# Tuning a minibinder against a bacterial mRNA interferase

Target, a bacterial mRNA interferase: MHIKRGHLYIVDFNPRVRTKPGKLRPALVVQSNLVNEAGYPSTIVIPTTSKLIDDPGILRYRLPKGTGALDCDSDLLLGQLIAVANESFSKELGALPESAIEEIERRIKTILSL

Starting binder, 74 residues: SKKSKELEKLEKKYKKKARELIKNGASYKEIVTFLQKFRKKAKDIYAGSNVTPKDKQAMKSALLRLIMFIMKLQ

Backbone model:
């Protein structure tokens, strides 16, 4: 599987629990493509949730149903950058619009004081 | 360890090569190929042995340092 920045993928966030089902969620890849294409064995992602809240503030970015082939309205959890093993990736969903990527990047810079 | 020192020597060699690569105007694709070659050679240092979690971390860190070094040259 070719892992690309700005695309959503189905990722298993609970791979260490072999006797239980994994926790599969869409996640956005934010790691540099130079790192991805070099074959680095882990990838930095932002997970989504379909458990929406009122008044999400800067820490959530709304992805409407159909964005990146999402099957329901979701929020990116911008405060939850996480490195996952590449083996945890199972399926590519699709790319986010460039305008969404630009806004997500601006918010991440603010959250990280960059 | 002996393999850790080999990895360190490989990283230093590739940083020198990276300076030349960037100075000569390497394309994005050439930089990717260069990094993939480093990753393969790093894995070859540990071939035929039990690769520990510490060894895996050393290889990851070496690759990331080389990538960051190249990014700073640009």
């Amino acid at each position: 599987m070719h892992i690309k920045r700005g695309h959503l993928y189905i990722v298993d966030f609970n791979p260490r629990v072999r006797t239980k089902p994994g926790k599969l969620r869409p996640a956005l890849v934010v790691q540099s493509n130079l790192v991805n294409e070099a074959g680095y064995p882990s990838t930095i992602v932002i997970p989504t949730t379909s458990k929406l809240i009122d008044d999400p503030g800067i820490l959530r970015y709304r992805l409407p149903k159909g964005t990146g082939a999402l099957d329901c309205d979701s929020d990116l959890l911008l405060g939850q950058l996480i490195a996952v093993a590449n083996e945890s990736f199972s399926k590519e969903l699709g790319a986010l619009p460039e305008s969404a990527i630009e806004e997500i990047e601006r918010r991440i810079k603010t959250i990280l004081s960059l | 360890s002996k393999k850790s020192k080999e990895l360190e020597k490989l990283e230093k060699k590739y940083k020198k090569k990276a300076r030349e690569l960037i100075k000569n105007g390497a394309s994005y694709k050439e930089i990717v190929t260069f990094l993939q070659k480093f990753r393969k050679k790093a894995k070859d240092i540990y071939a035929g042995s039990n690769v520990t979690p510490k060894d895996k971390q050393a290889m990851k860190s070496a690759l990331l340092r080389l990538i960051m070094f190249i990014m700073k040259l640009q």

The site is a short helix on the target, including Leu34, Val35, Glu37 and Ala38, plus the loop that follows through Gly39, Tyr40 and Pro41. The binder meets it with its second helix (positions 28 to 39 at the interface) and its third (60 to 71). Every structure and binding change here is computed, and none is confirmed by measurement.

## 1. Lys60Met

The Lys60Met variant is predicted to bind the target less tightly than the running best, here the starting design. The binder's Lys60 lies against the target's Tyr40 and Pro41. Methionine keeps much of the length but drops the charge, so polarity may matter here. The variant has no reliable docked structure to test that idea, and Lys60 stays.

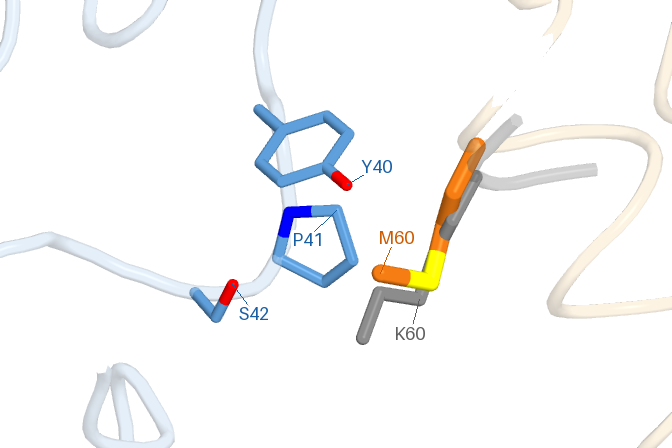
Lys60Met beside the target's Tyr40, Pro41 and Ser42, with the old side chain gray, the new one orange and target residues blue. Throughout, dashed lines are the polar contacts of just the one model drawn; some don't hold up in repeat predictions, and the text doesn't count them.

## 2. Leu64Met

For Leu64Met, the predicted change in binding is a large increase. Leu64, on the binder's third helix, only grazes the target's Tyr40, while methionine packs against both Tyr40 and Val35. Its longer, unbranched side chain probably reaches a hydrophobic patch that leucine falls short of. Met64 is carried forward.

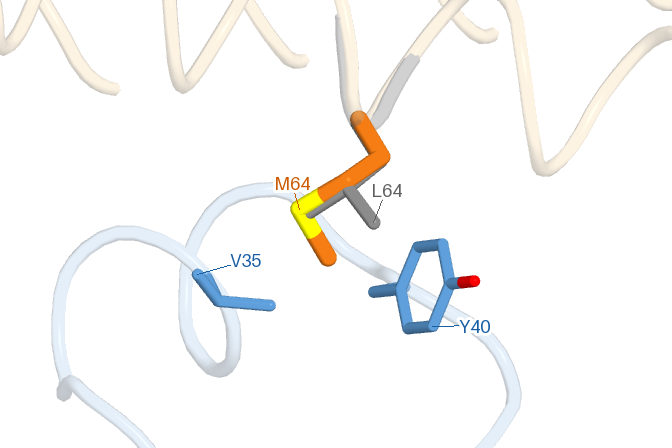
Leu64Met with the target's Val35 and Tyr40.

## 3. Met64Val

The Met64Val variant shows greatly reduced predicted binding. Valine is hydrophobic too, but it is short and presumably cannot span the gap to the target's Val35 and Tyr40. Its placement on the target is uncertain, so the actual contacts are unknown. Met64 stays.

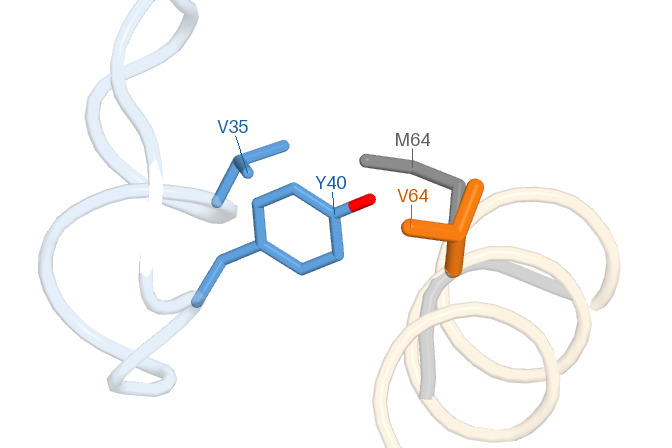
Met64Val, overlaid on the earlier design's pose, with the target's Val35 and Tyr40.

## 4. Arg39Asn

After Arg39Asn, the binder is expected to hold the target more tightly than the running best does. Arg39, on the binder's second helix, rests on the target's Gly39 and hydrogen bonds to its backbone. Asparagine keeps the bond without the packing, and the binder's Leu63 gains contact with the target's Ala38. A compact polar group may let the helices settle closer. Asn39 is kept.

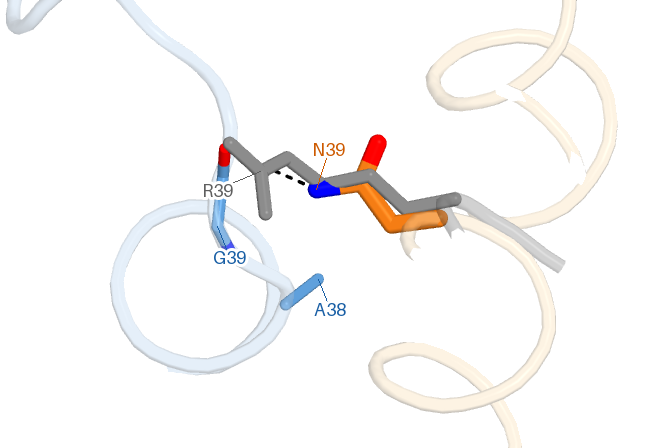
Arg39Asn with the target's Ala38 and Gly39.

## 5. Lys60Leu

The Lys60Leu complex is modelled as much weaker than the running best. Leucine still touches the target's Tyr40 and Pro41, but the binder's Asn39 loses its bond to the target's Gly39, and its Leu63 leaves the target's Ala38. A bulky nonpolar group here may shift the binder against the loop. The substitution is dropped.

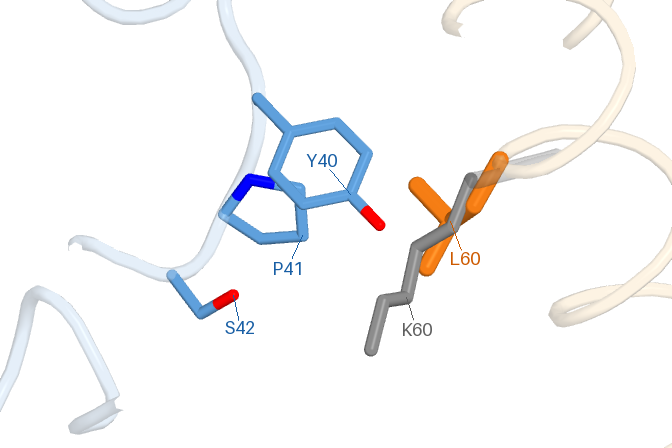
Lys60Leu with the target's Tyr40, Pro41 and Ser42.

## 6. Leu63Ile

Leu63Ile brings a decrease in predicted binding. Leu63, on the binder's third helix, covers the target's Ala38 and Tyr40, whereas isoleucine keeps only Tyr40. Branching nearer the backbone seems to put the same bulk in a less useful place. A new hydrogen bond from the binder's Asn39 to the backbone of the target's Ala38 does not make up for it, and Leu63 stays.

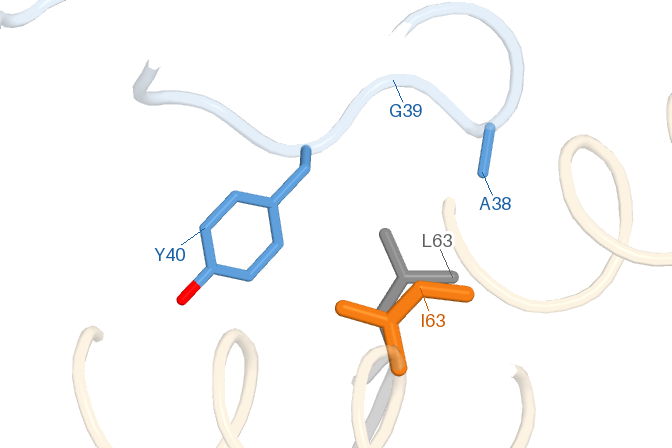
Leu63Ile with the target's Ala38, Gly39 and Tyr40.

## 7. Tyr28Asn

The Tyr28Asn variant shows sharply reduced binding in the prediction. Tyr28, on the binder's second helix, packs against the target's Leu34 and Glu37 and hydrogen bonds to Glu37 and the Leu34 backbone. Asparagine makes no lasting contact with the target. It can form hydrogen bonds, but apparently lacks the reach and broad surface of the ring. Tyr28 is retained.

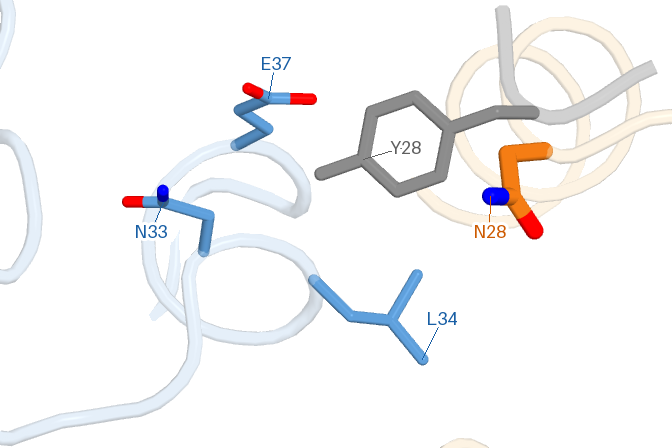
Tyr28Asn with the target's Asn33, Leu34 and Glu37.

## 8. Val32Leu

After Val32Leu, the binder is predicted to hold on far more loosely than the running best does. Val32, one turn along the binder's helix from Tyr28, sits against the target's Glu37. Leucine extends farther and may crowd the target helix, although no dependable pose is available to show this. Val32 stays.

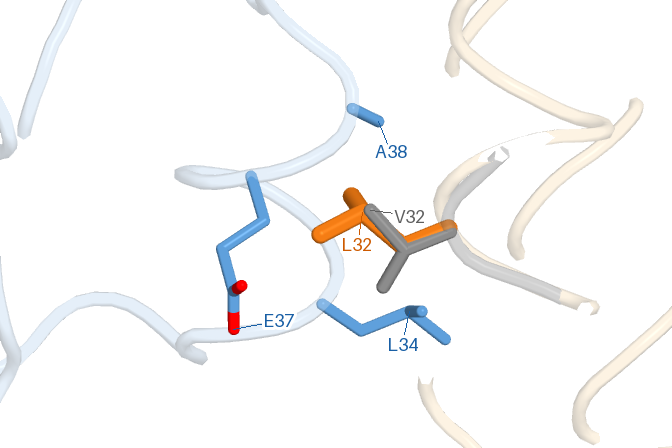
Val32Leu, overlaid on the earlier design's pose, with the target's Leu34, Glu37 and Ala38.

## 9. Val32His

The Val32His variant is expected to bind much less tightly than the running best. Histidine could in principle hydrogen bond to the target's Glu37, but its ring needs more room than valine. Crowding would fit both this result and the leucine one, though the docking is again uncertain. Histidine is not kept.

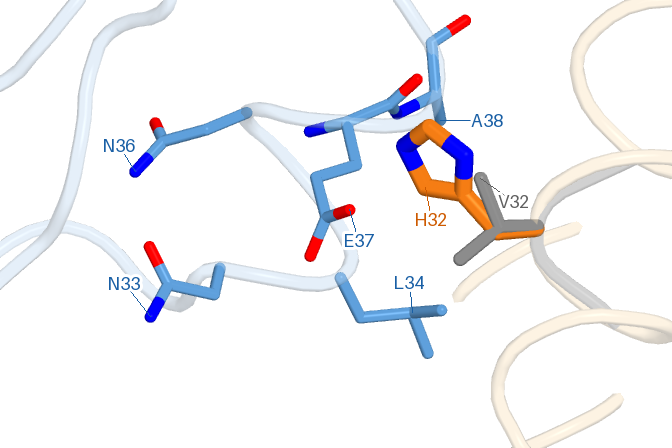
Val32His, overlaid on the earlier design's pose, with target residues including Leu34, Glu37 and Ala38.

## 10. Leu35Phe

For Leu35Phe, the computed change in binding is a large decrease. Phenylalanine touches the same target residues as the binder's Leu35, namely Leu34 and Ala38, but its neighbours suffer. The binder's Gln36 and Leu63 come off the target's Ala38, and its Ile67 comes off the target's Leu34. The ring probably props the surfaces apart. Leu35 stays.

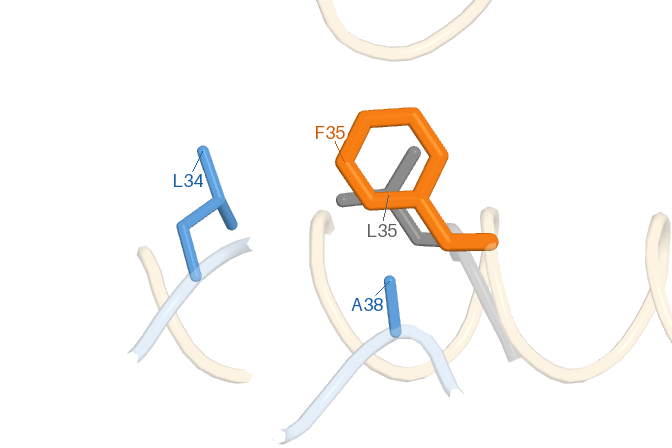
Leu35Phe with the target's Leu34 and Ala38.

## 11. Lys60Ser

The Lys60Ser variant shows improved predicted binding. Serine touches the target's Tyr40 and Pro41 just as lysine does, so the contacts alone do not explain the gain. Given the methionine and leucine results, a small polar residue may simply sit more comfortably beside this loop. Ser60 joins Met64 and Asn39 in the running best.

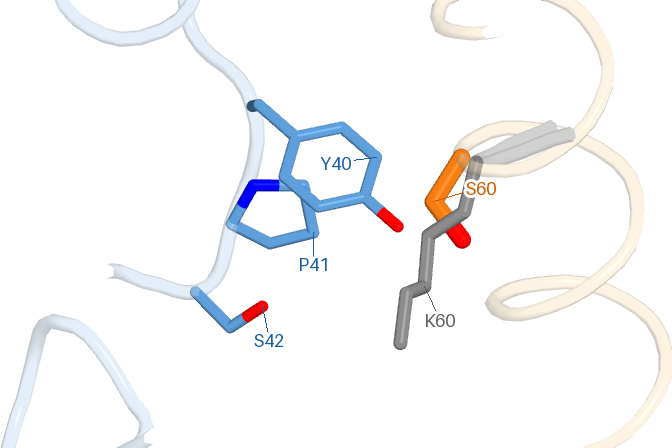
Lys60Ser with the target's Tyr40, Pro41 and Ser42.

## 12. Ser60Tyr

After Ser60Tyr, the binder's modelled grip is looser than that of the running best. Tyrosine keeps the contacts with the target's Tyr40 and Pro41, and the binder's Ile31 even picks up the target's Leu34. The loss is not evident from these contacts, but it fits the poor showing of other large, mostly nonpolar residues here. Ser60 stays.

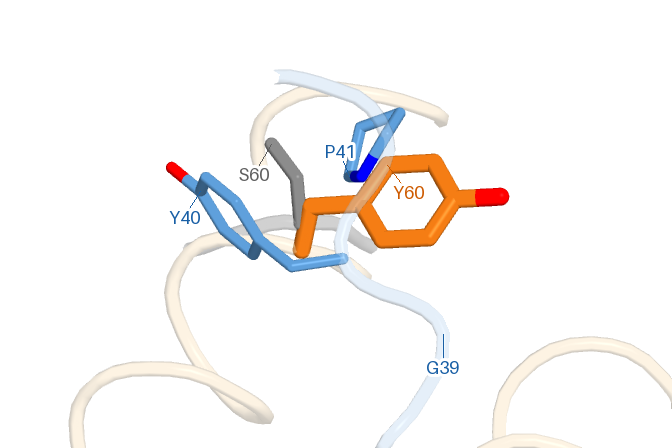
Ser60Tyr with the target's Gly39, Tyr40 and Pro41.

## 13. Val32Ile

The Val32Ile complex is predicted to be weaker than the running best. Isoleucine keeps valine's contact with the target's Glu37 and adds the target's Leu34, but the binder's Tyr28 stops packing on Glu37. Even one extra carbon seems to disturb this corner, consistent with a tight space. Val32 is retained.

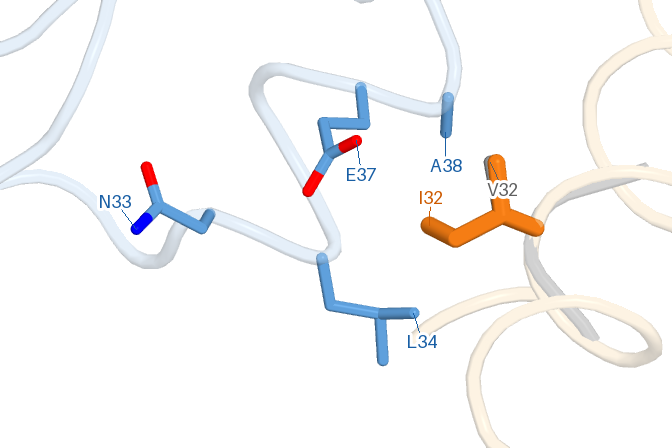
Val32Ile with the target's Asn33, Leu34, Glu37 and Ala38.

## 14. Ile67Met

Ile67Met gives a large decrease in computed binding. Ile67, on the binder's third helix, nests among the target's Leu34, Val35 and Ala38. Methionine keeps only Val35, and the binder's Met64 loses its own contact with that residue. The flexibility that suits position 64 appears to be a poor trade for isoleucine's compact shape, so Ile67 stays.

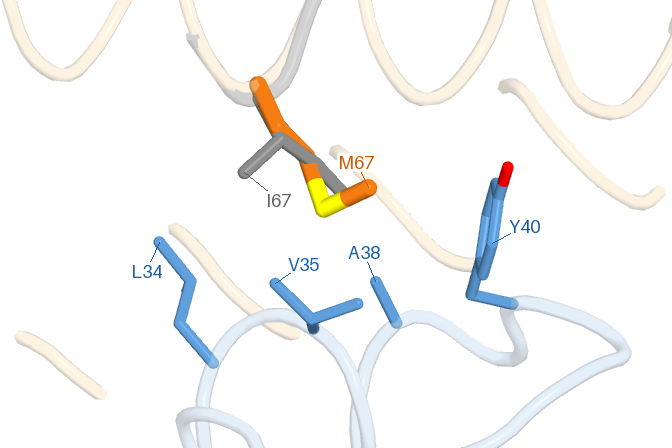
Ile67Met with the target's Leu34, Val35, Ala38 and Tyr40.

## 15. Ile67Trp

The Ile67Trp variant shows much weaker predicted binding. Tryptophan offers more hydrophobic surface, but is probably too large for the space beside the target's Leu34, Val35 and Ala38. The variant cannot be placed with confidence, so that remains an inference. Ile67 is kept.

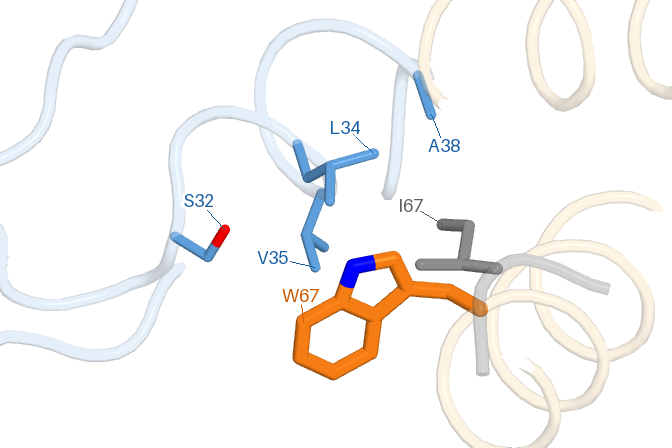
Ile67Trp, overlaid on the earlier design's pose, with the target's Ser32, Leu34, Val35 and Ala38.

## 16. Met64Val

After Met64Val, now in the design carrying Asn39 and Ser60, the binder is expected to hold on far more loosely than the running best does. This time the contacts can be read: valine touches the target's Tyr40 but misses its Val35, and the binder's Ile67 and Met71 both lose the target's Leu34. Methionine's reach seems to help seat the whole third helix, and it stays.

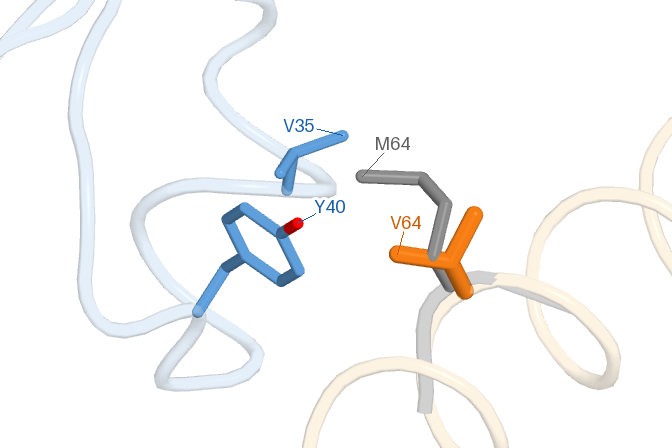
Met64Val with the target's Val35 and Tyr40.

## 17. Leu35Ile

The Leu35Ile variant is predicted to bind less tightly than the running best. Both side chains touch the target's Leu34 and Ala38, so the contacts leave the drop unexplained. Isoleucine's branching may fit less snugly, and it is generally less favorable in a helix. Leu35 stays.

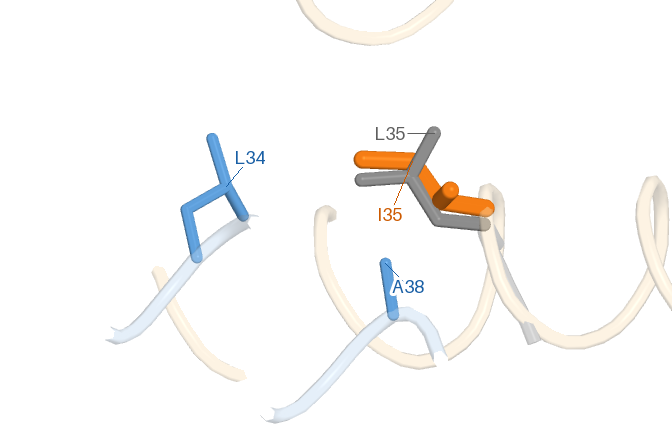
Leu35Ile with the target's Leu34 and Ala38.

## What this target wants

The best design is candidate 11, which carries Arg39Asn, Lys60Ser and Leu64Met. It has a confidently modelled interface and is predicted to bind far better than the starting design.

Final binder: SKKSKELEKLEKKYKKKARELIKNGASYKEIVTFLQKFNKKAKDIYAGSNVTPKDKQAMSSALMRLIMFIMKLQ

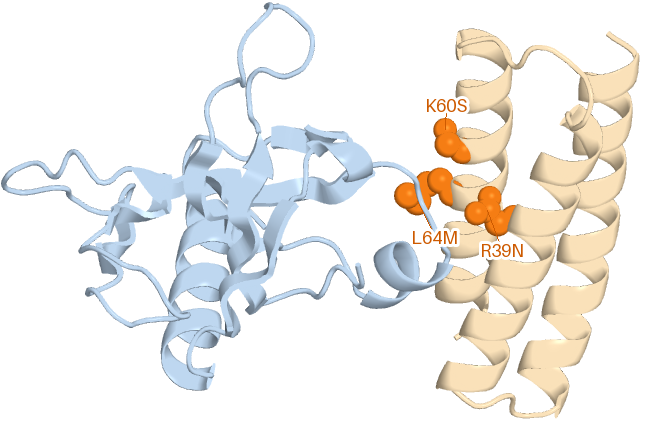
The final complex, with the target pale blue, the binder pale orange and the side chains that differ from the start as orange spheres.

The predictions favor a closely fitted hydrophobic face over the target's Leu34, Val35, Ala38 and Tyr40. On the binder, that means leucine at 35 and 63, compact isoleucine at 67, and long, flexible methionine at 64 to bridge Val35 and Tyr40. The binder's Gln36 and Met71 also contribute contacts but are untested.

Against the target's Glu37, the models prefer the binder's Tyr28, for both packing and hydrogen bonding, with a small valine at 32. Beside the target's loop they prefer small polar residues, serine at 60 and asparagine at 39, although Asn39 has no steady target contact in the final model.

They disfavor enlarging binder positions 32, 35 or 67, shortening 28 or 64, and placing large nonpolar groups at 60. Even leucine-to-isoleucine swaps at 35 and 63 lower predicted binding, so side-chain shape counts alongside hydrophobicity.